The target is a PRC-barrel domain-containing protein from Archaea.

Target sequence: MDKEQVRMAIFGREILGNVVVDRTGAVMGSLIDLSFDLNTGLISELLVEVEAGLDPSALPFEHAGRSVKIPGTAVARIAENIHLNV

Starting nanobody, numbered sequentially along its chain: QVQLVESGGGLVQAGGSLRLSCAASRRLSDFASMAWFRQAPGKEREFVAKIFIVNDKTTYGDSVKGRFTISRDKGKNTVYLQMDSLKPEDTAVYYCAARLSLAGTLSPSSFDYWGQGTQVTVSS

Predicted starting complex, target first:
């Protein structure tokens, strides 16, 4: 990769509210929060407010109200959007 | 190019069992979910069962809960519908369907690819 302005890390506050999209680019919702595994420090889950018009219970993830918990392992990359590998 | 081919349909007596198969021409991991629908003569296509490929989470239509099981083999491009305790009301053409996106409804219009269907007839 070229040495041009490629960010390798980001602060959590910077990505709160960012759009989450699935592998096809379809909008899932927006990021509310992150959880971390206390043993490893790795992101455990993304808390996502599901896009208006979508039913949280129709997704494969655990939900509470309008929010779903997406496993951190489902994240493919974080850029302007948070891209899922699913 | 996606092709879905159903098999395993046939004639069965009420109370009997049948297992349908749906072979996909692509890896199942290319889809977010796969589903079975059915259509009896003069009726709309009805949702039967869905499986999410990411974690094998399943959803069932109310009329088949507890009697039908959707599943797949890991490592094969095949989805199954095990149908037990069959009733004459289950008589229909059964269709396999696939959806690319995670989000969607249980409406037929929410699915991107369809098989040609296999006939299931349940006699009294």
């Amino acid at each position: 990769m070229d040495k041009e302005q490629v960010r390798m890390a980001i602060f959590g506050r910077e990505i709160l509210g960012n759009v989450v999209v699935d592998r096809t680019g379809a909008v899932m919702g927006s990021l509310i929060d992150l959880s971390f595994d206390l043993n490893t420090g790795l992101i455990s889950e993304l808390l996502v407010e599901v896009e208006a018009g979508l039913d949280p219970s129709a997704l494969p993830f655990e939900h509470a109200g309008r929010s779903v918990k997406i496993p951190g392992t489902a994240v493919a990359r974080i850029a302007e959007n948070i891209h899922l590998n699913v | 190019q996606v092709q879905l081919v159903e098999s395993g349909g046939g004639l069965v007596q009420a109370g009997g069992s049948l297992r349908l198969s749906c072979a996909a021409s692509r890896r199942l991991s290319d889809f977010a979910s796969m589903a079975w629908f059915r259509q009896a003569p003069g009726k709309e296509r009805e949702f039967v069962a869905k499986i999410f490929i990411v974690n094998d989470k399943t959803t069932y239509g109310d009329s088949v809960k507890g009697r039908f099981t959707i599943s797949r083999d890991k490592g094969k491009n095949t989805v199954y519908l095990q149908m037990d305790s069959l009733k004459p009301e289950d008589t229909a053409v059964y269709y396999c369907a696939a959806r690319l996106s995670l989000a969607g409804t249980l409406s037929p219009s929410s699915f991107d690819y369809w098989g040609q269907g296999t006939q299931v007839t349940v006699s009294s």

All structures and binding outcomes here are computed predictions, not measurements.

## Round 1: positions 30 and 104

The binder's D30, in CDR1, only grazes target R23, and G104, in CDR3, only grazes the target's helical A58. What follows from D to L at position 30 with G to D at position 104?

Prediction: The pair is highly damaging, and the starting design remains the running best. No reliable binding arrangement emerges. Losing an acid near R23 or crowding A58 could be responsible.

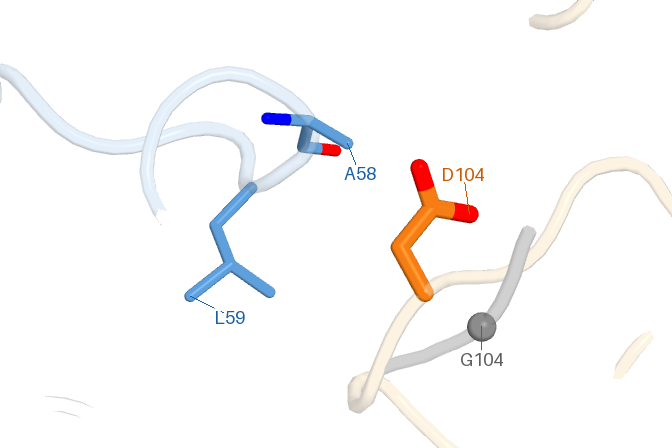
G to D at position 104 near target A58 and L59, with the old side chain gray, the new one orange and target residues blue. Here and below, any dashes link polar atoms that lie close in one sampled model; the text follows the consensus of the predictions, so the two can differ.

## Round 2: positions 30 and 52

The binder's F52, in CDR2, rests against the target loop residues L59 and P60. What if F to W at position 52 accompanies D to E at position 30, beside target R23?

Prediction: The modelled interaction gets stronger, and both edits enter the running best. W52 keeps the same partners, and E30 makes a backbone hydrogen bond with R23. Binder S101 switches its hydrogen bond from target T24 to D22, while A103 eases off target L54. A broader ring may cover the loop better, but either edit could supply the gain.

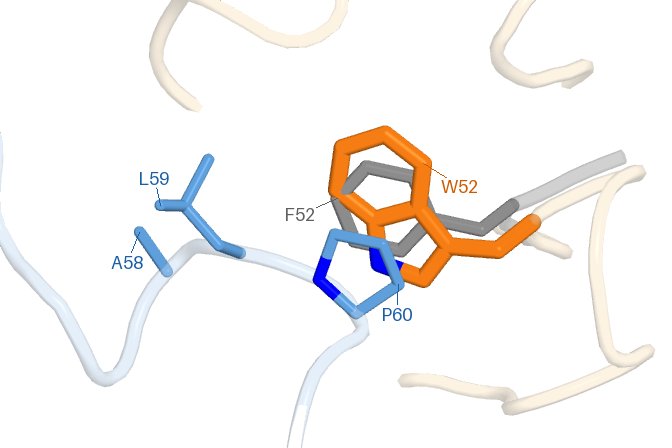
F to W at position 52, with target A58, L59 and P60.

## Round 3: positions 52 and 55

Binder W52 lies on target L59 and P60, and N55 hydrogen-bonds to the backbone of P60. How do W to H at position 52 and N to T at position 55 fare?

Prediction: They are severely damaging and are dropped, as the complex cannot be modelled with confidence. Histidine offers less nonpolar surface, and branched threonine may fit poorly beside P60.

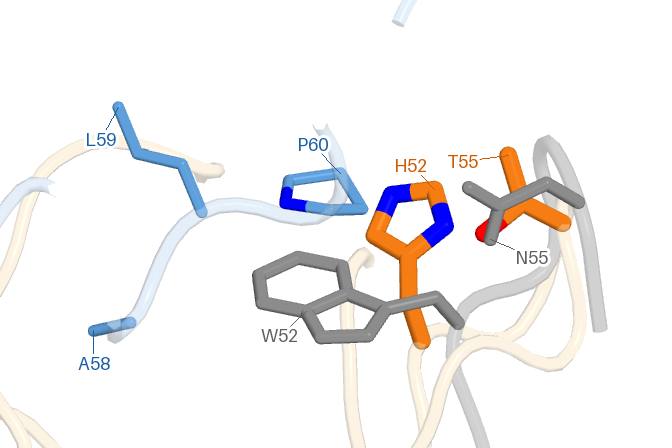
W to H at position 52 and N to T at position 55, with target A58, L59 and P60.

## Round 4: positions 52, 106 and 109

Binder W52 covers target L59 and P60, whereas L106 and S109 have no consistent target partner. What comes of W to F at position 52, L to G at position 106 and S to E at position 109?

Prediction: The modelled interaction gets much weaker, so the running best stands. F52 meets the same loop, and G106 and E109 remain unengaged. Binder K57 gains a hydrogen bond to the L59 backbone and A103 meets target L54, but L102 stops packing against target D22. The smaller ring, or a CDR3 loosened by glycine, may be the cause.

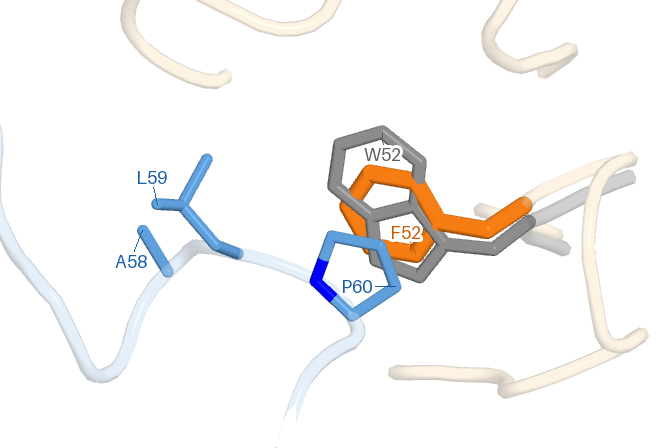
W to F at position 52, with target A58, L59 and P60.

## Round 5: positions 29 and 103

Binder S29 has a backbone hydrogen bond with target R23, and A103 brushes target D22, A26, M28 and L54. What about S to P at position 29 with A to L at position 103?

Prediction: This is very damaging, and neither edit is kept. The binder finds no dependable placement. Proline may distort CDR1, or leucine may be too long for the space.

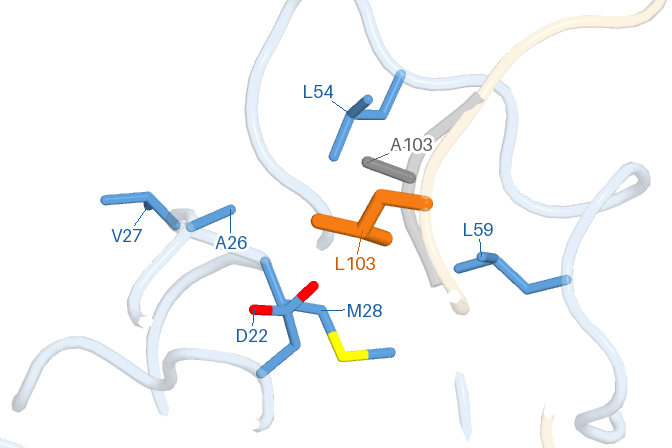
A to L at position 103, among target D22, A26, M28 and L54.

## Round 6: positions 30 and 103

Binder E30 holds target R23 through a backbone hydrogen bond, while A103 sits lightly by target L54. What do E to W at position 30 and A to N at position 103 bring?

Prediction: The modelled interaction gets far weaker, and both are discarded. W30 retains the bond and N103 presses on L54, but binder S101 loses its bond to target D22. A polar amide may suit this largely nonpolar patch poorly, though the tryptophan could also matter.

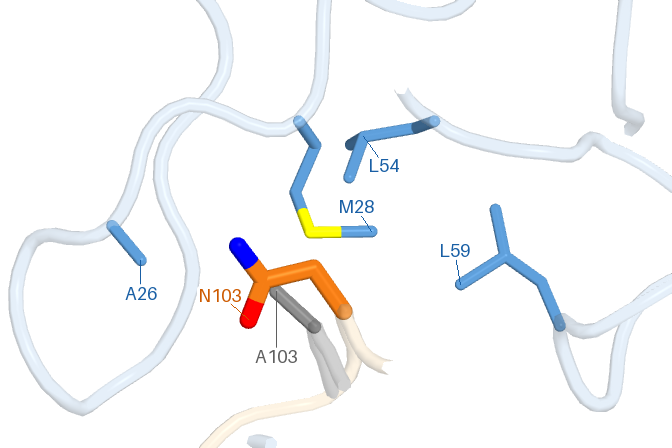
A to N at position 103, with target A26, M28, L54 and L59.

## Round 7: positions 52 and 103

Binder W52 spans target L59 and P60, and A103 skims target A26, M28 and L54. How does the design respond to W to P at position 52 and A to G at position 103?

Prediction: The combination is heavily damaging and is set aside. No trustworthy complex results. Both edits remove nonpolar surface, and proline may also bend CDR2.

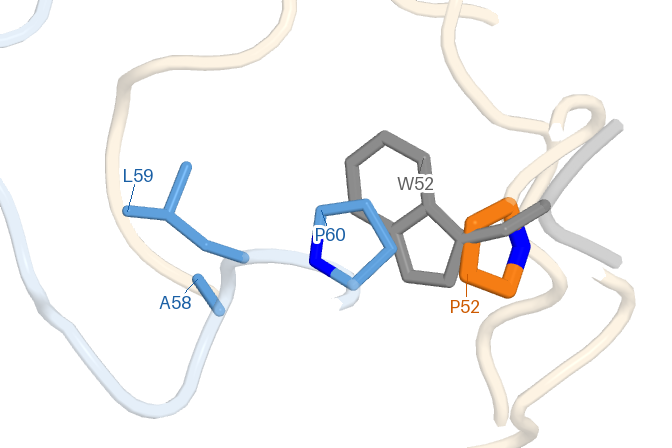
W to P at position 52, with target A58, L59 and P60.

## Round 8: positions 29 and 103

Binder S29 shares a backbone hydrogen bond with target R23, and A103 just reaches the target patch around L54. What happens with S to D at position 29 and A to G at position 103?

Prediction: The modelled interaction gets much weaker, leaving the running best unchanged. D29 preserves the bond, G103 only grazes target L54 and L59, and binder S101 lets go of target D22. Glycine may make CDR3 too flexible, although its effect is not isolated.

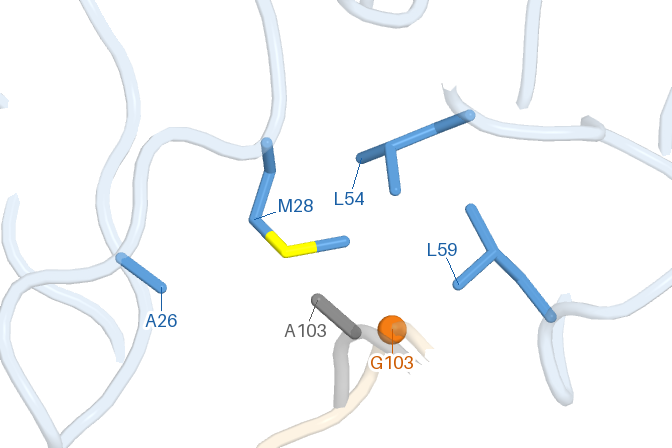
A to G at position 103, with target A26, M28, L54 and L59.

## Round 9: positions 52 and 102

Binder L102 nestles among target D22, M28, P60, F61 and V86, with a backbone hydrogen bond to D22. W52 lies nearby on target L59 and P60. What results from W to H at position 52 and L to Y at position 102?

Prediction: These edits are strongly damaging and go no further. The binding arrangement becomes uncertain. Tyrosine may overfill the pocket, but histidine also features in the loss in round 3.

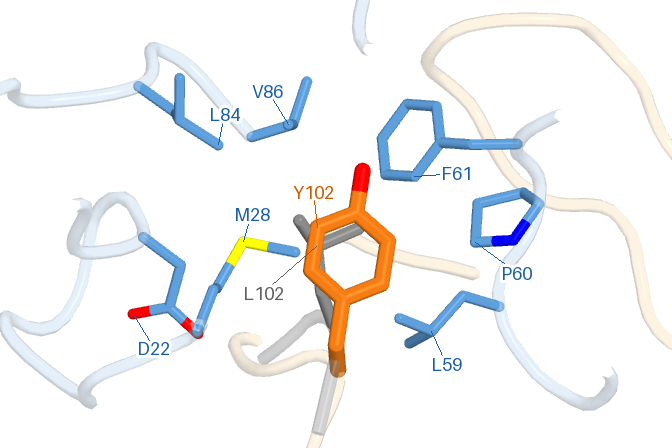
L to Y at position 102, among target D22, M28, P60, F61 and V86.

## Round 10: positions 29 and 101

Binder S29 has its backbone hydrogen bond with target R23, and S101 hydrogen-bonds to the target's acidic D22. What is the effect of S to G at position 29 and S to R at position 101?

Prediction: The modelled interaction gets far weaker, so both serines stay. G29 keeps its bond and binder A103 settles against target L54, but R101 merely brushes target D22 and T24. Despite its complementary charge, arginine may be too long to replace serine's close hydrogen bond; glycine could contribute too.

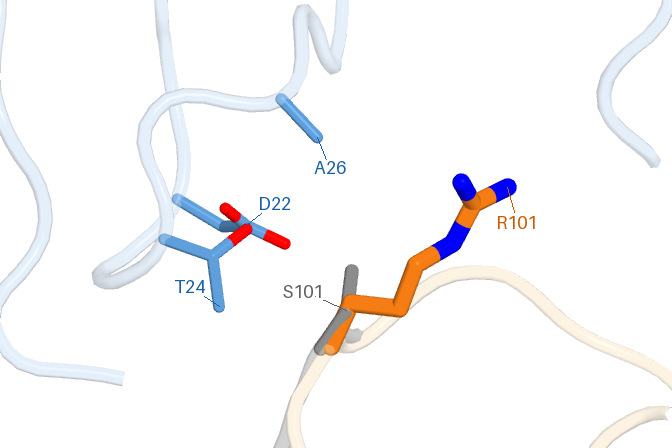
S to R at position 101, with target D22, T24 and A26.

## Round 11: position 55

Binder N55 hydrogen-bonds to the backbone of target P60. What does N to R at position 55 do alone?

Prediction: It is severely damaging and is not retained. With no credible complex to inspect, the reason is tentative: a long, charged side chain may not fit where a neutral amide does, even with target E62 nearby.

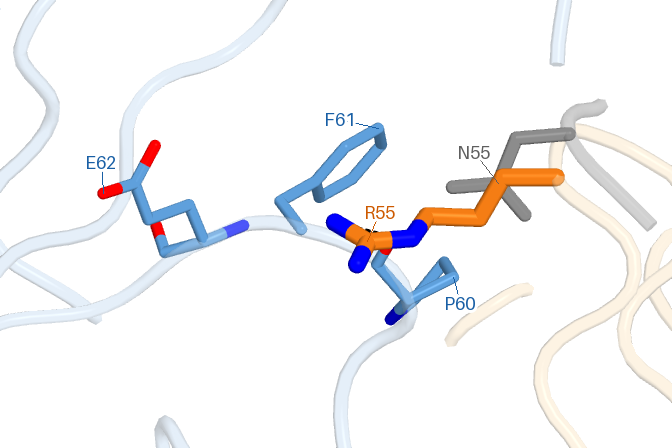
N to R at position 55, with target P60, F61 and E62.

## Round 12: positions 29, 103 and 109

Binder S29 makes a backbone hydrogen bond with target R23, A103 lightly touches target D22, A26, M28 and L54, and S109 has no regular partner. What about S to D at position 29, A to V at position 103 and S to E at position 109?

Prediction: The set is advantageous and joins the running best. D29 keeps the bond, E109 stays unengaged, and V103 fits against A26 and L54. Both acidic edits appear in earlier losing designs, which suggests, without proving, that valine's compact nonpolar branch is what helps.

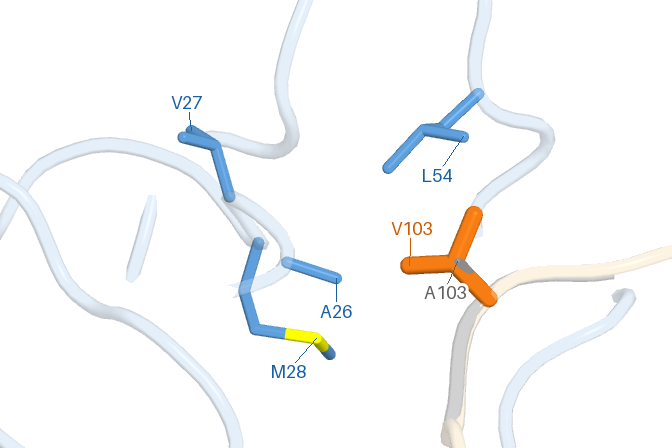
A to V at position 103, with target A26, V27, M28 and L54.

## Round 13: position 102

Binder L102 occupies the pocket formed by target D22, M28, P60, F61 and V86. How does L to W at position 102 fare?

Prediction: The edit is highly damaging, and leucine stays. The binder can no longer be placed reliably, probably because the bulky indole exceeds the available room.

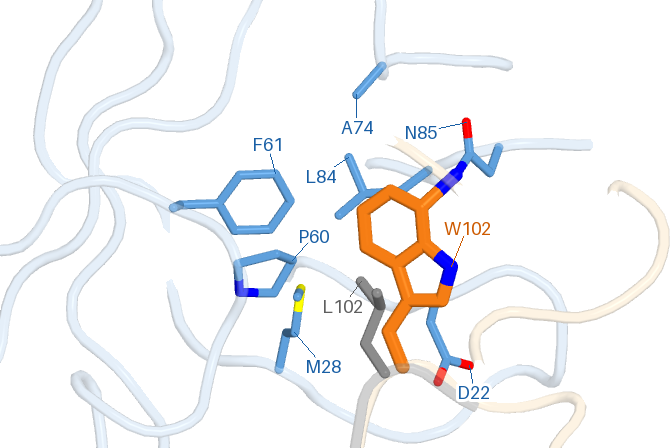
L to W at position 102, among target D22, M28, P60, F61 and L84.

## Round 14: position 100

The binder's L100, in CDR3, makes only glancing contact with target T24. What follows from L to Y at position 100?

Prediction: The modelled interaction gets much weaker, and the edit is dropped. Y100 does pack against T24, so the contacts do not explain the loss.

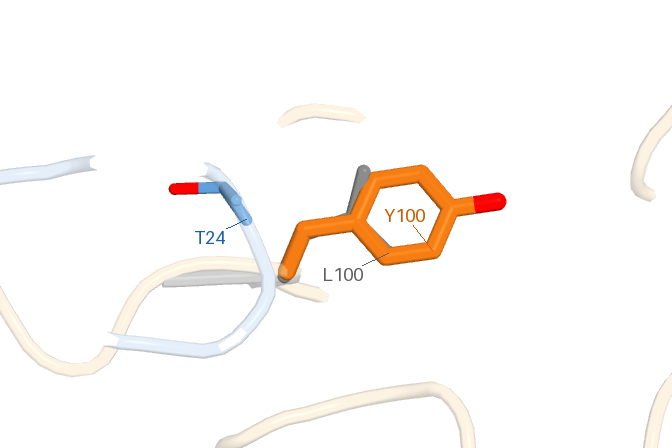
L to Y at position 100, beside target T24.

## Round 15: position 55

Binder N55 still offers its amide to the backbone of target P60. What happens with N to Q at position 55, one methylene longer?

Prediction: The edit is advantageous and passes into the running best. Q55 rests against P60 instead of hydrogen-bonding to it, and binder V54 loses its packing there. Glutamine may cover the proline ring better while avoiding arginine's charge and threonine's branching.

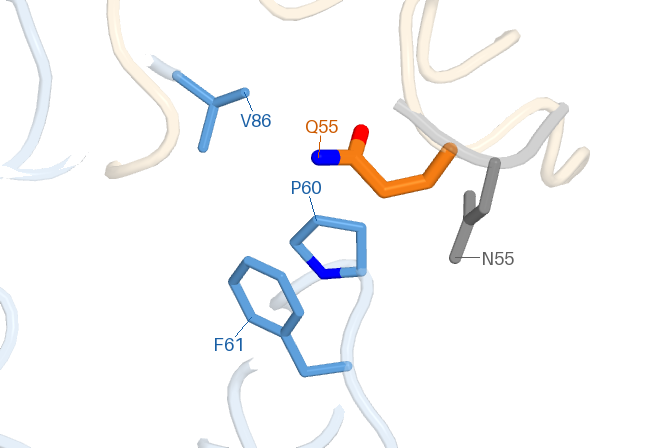
N to Q at position 55, with target P60, F61 and V86.

## Round 16: position 102

Binder L102 contacts target D22, M28, P60, F61 and V86. What does a change of shape alone, L to I at position 102, produce?

Prediction: The modelled interaction gets far weaker, and leucine is retained. I102 keeps the backbone hydrogen bond to D22 and most of the packing but loses P60, while binder S101 gains packing against target T24. Branching nearer the backbone seems to leave the P60 side of the pocket unfilled.

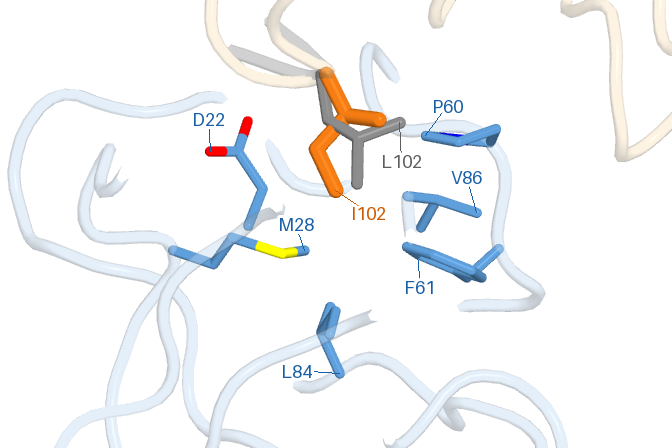
L to I at position 102, among target D22, M28, P60, F61 and V86.

## What the predictions favor

The overall best design comes from round 15, and its modelled interaction is far stronger than the starting design's, with a confidently predicted interface. It carries the new residues D29, E30, W52, Q55, V103 and E109.

Final sequence: QVQLVESGGGLVQAGGSLRLSCAASRRLDEFASMAWFRQAPGKEREFVAKIWIVQDKTTYGDSVKGRFTISRDKGKNTVYLQMDSLKPEDTAVYYCAARLSLVGTLSPESFDYWGQGTQVTVSS

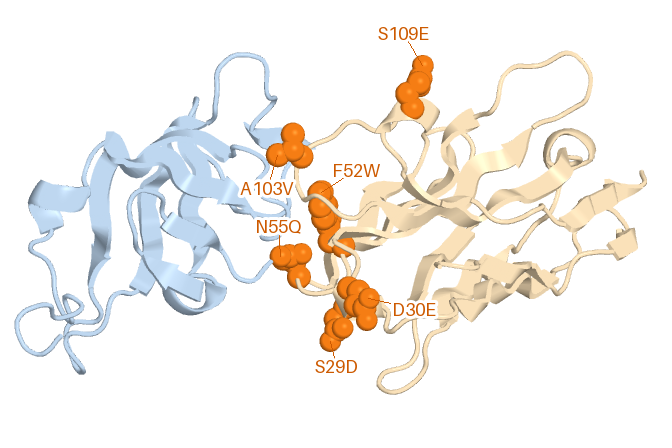
The whole final complex, with the target pale blue, the binder pale orange and side chains that differ from the start as orange spheres.

In the binder's CDR3, the predictions favor leucine at position 102, seated among target D22, M28, P60, F61 and V86. They favor flanking it with a small hydrogen-bonding serine at 101 for target D22 and a compact nonpolar valine at 103 for target A26 and L54.

In CDR2, they favor a broad aromatic ring at 52 over target L59 and P60, and a neutral amide at 55, preferably glutamine. Binder K57 adds packing and a hydrogen bond to the P60 backbone, while V54 meets target V86. In CDR1, positions 29 and 30 are acidic in the best design, although their backbone hydrogen bonds with target R23 survive several side-chain changes.

The clearest things to avoid, from single edits, are tryptophan or isoleucine at 102, arginine at 55 and tyrosine at 100. Combined edits also cast doubt on histidine or proline at 52, arginine at 101, and glycine, leucine or asparagine at 103. Around the target's pocket, the predictions favor a close match of shape over added bulk.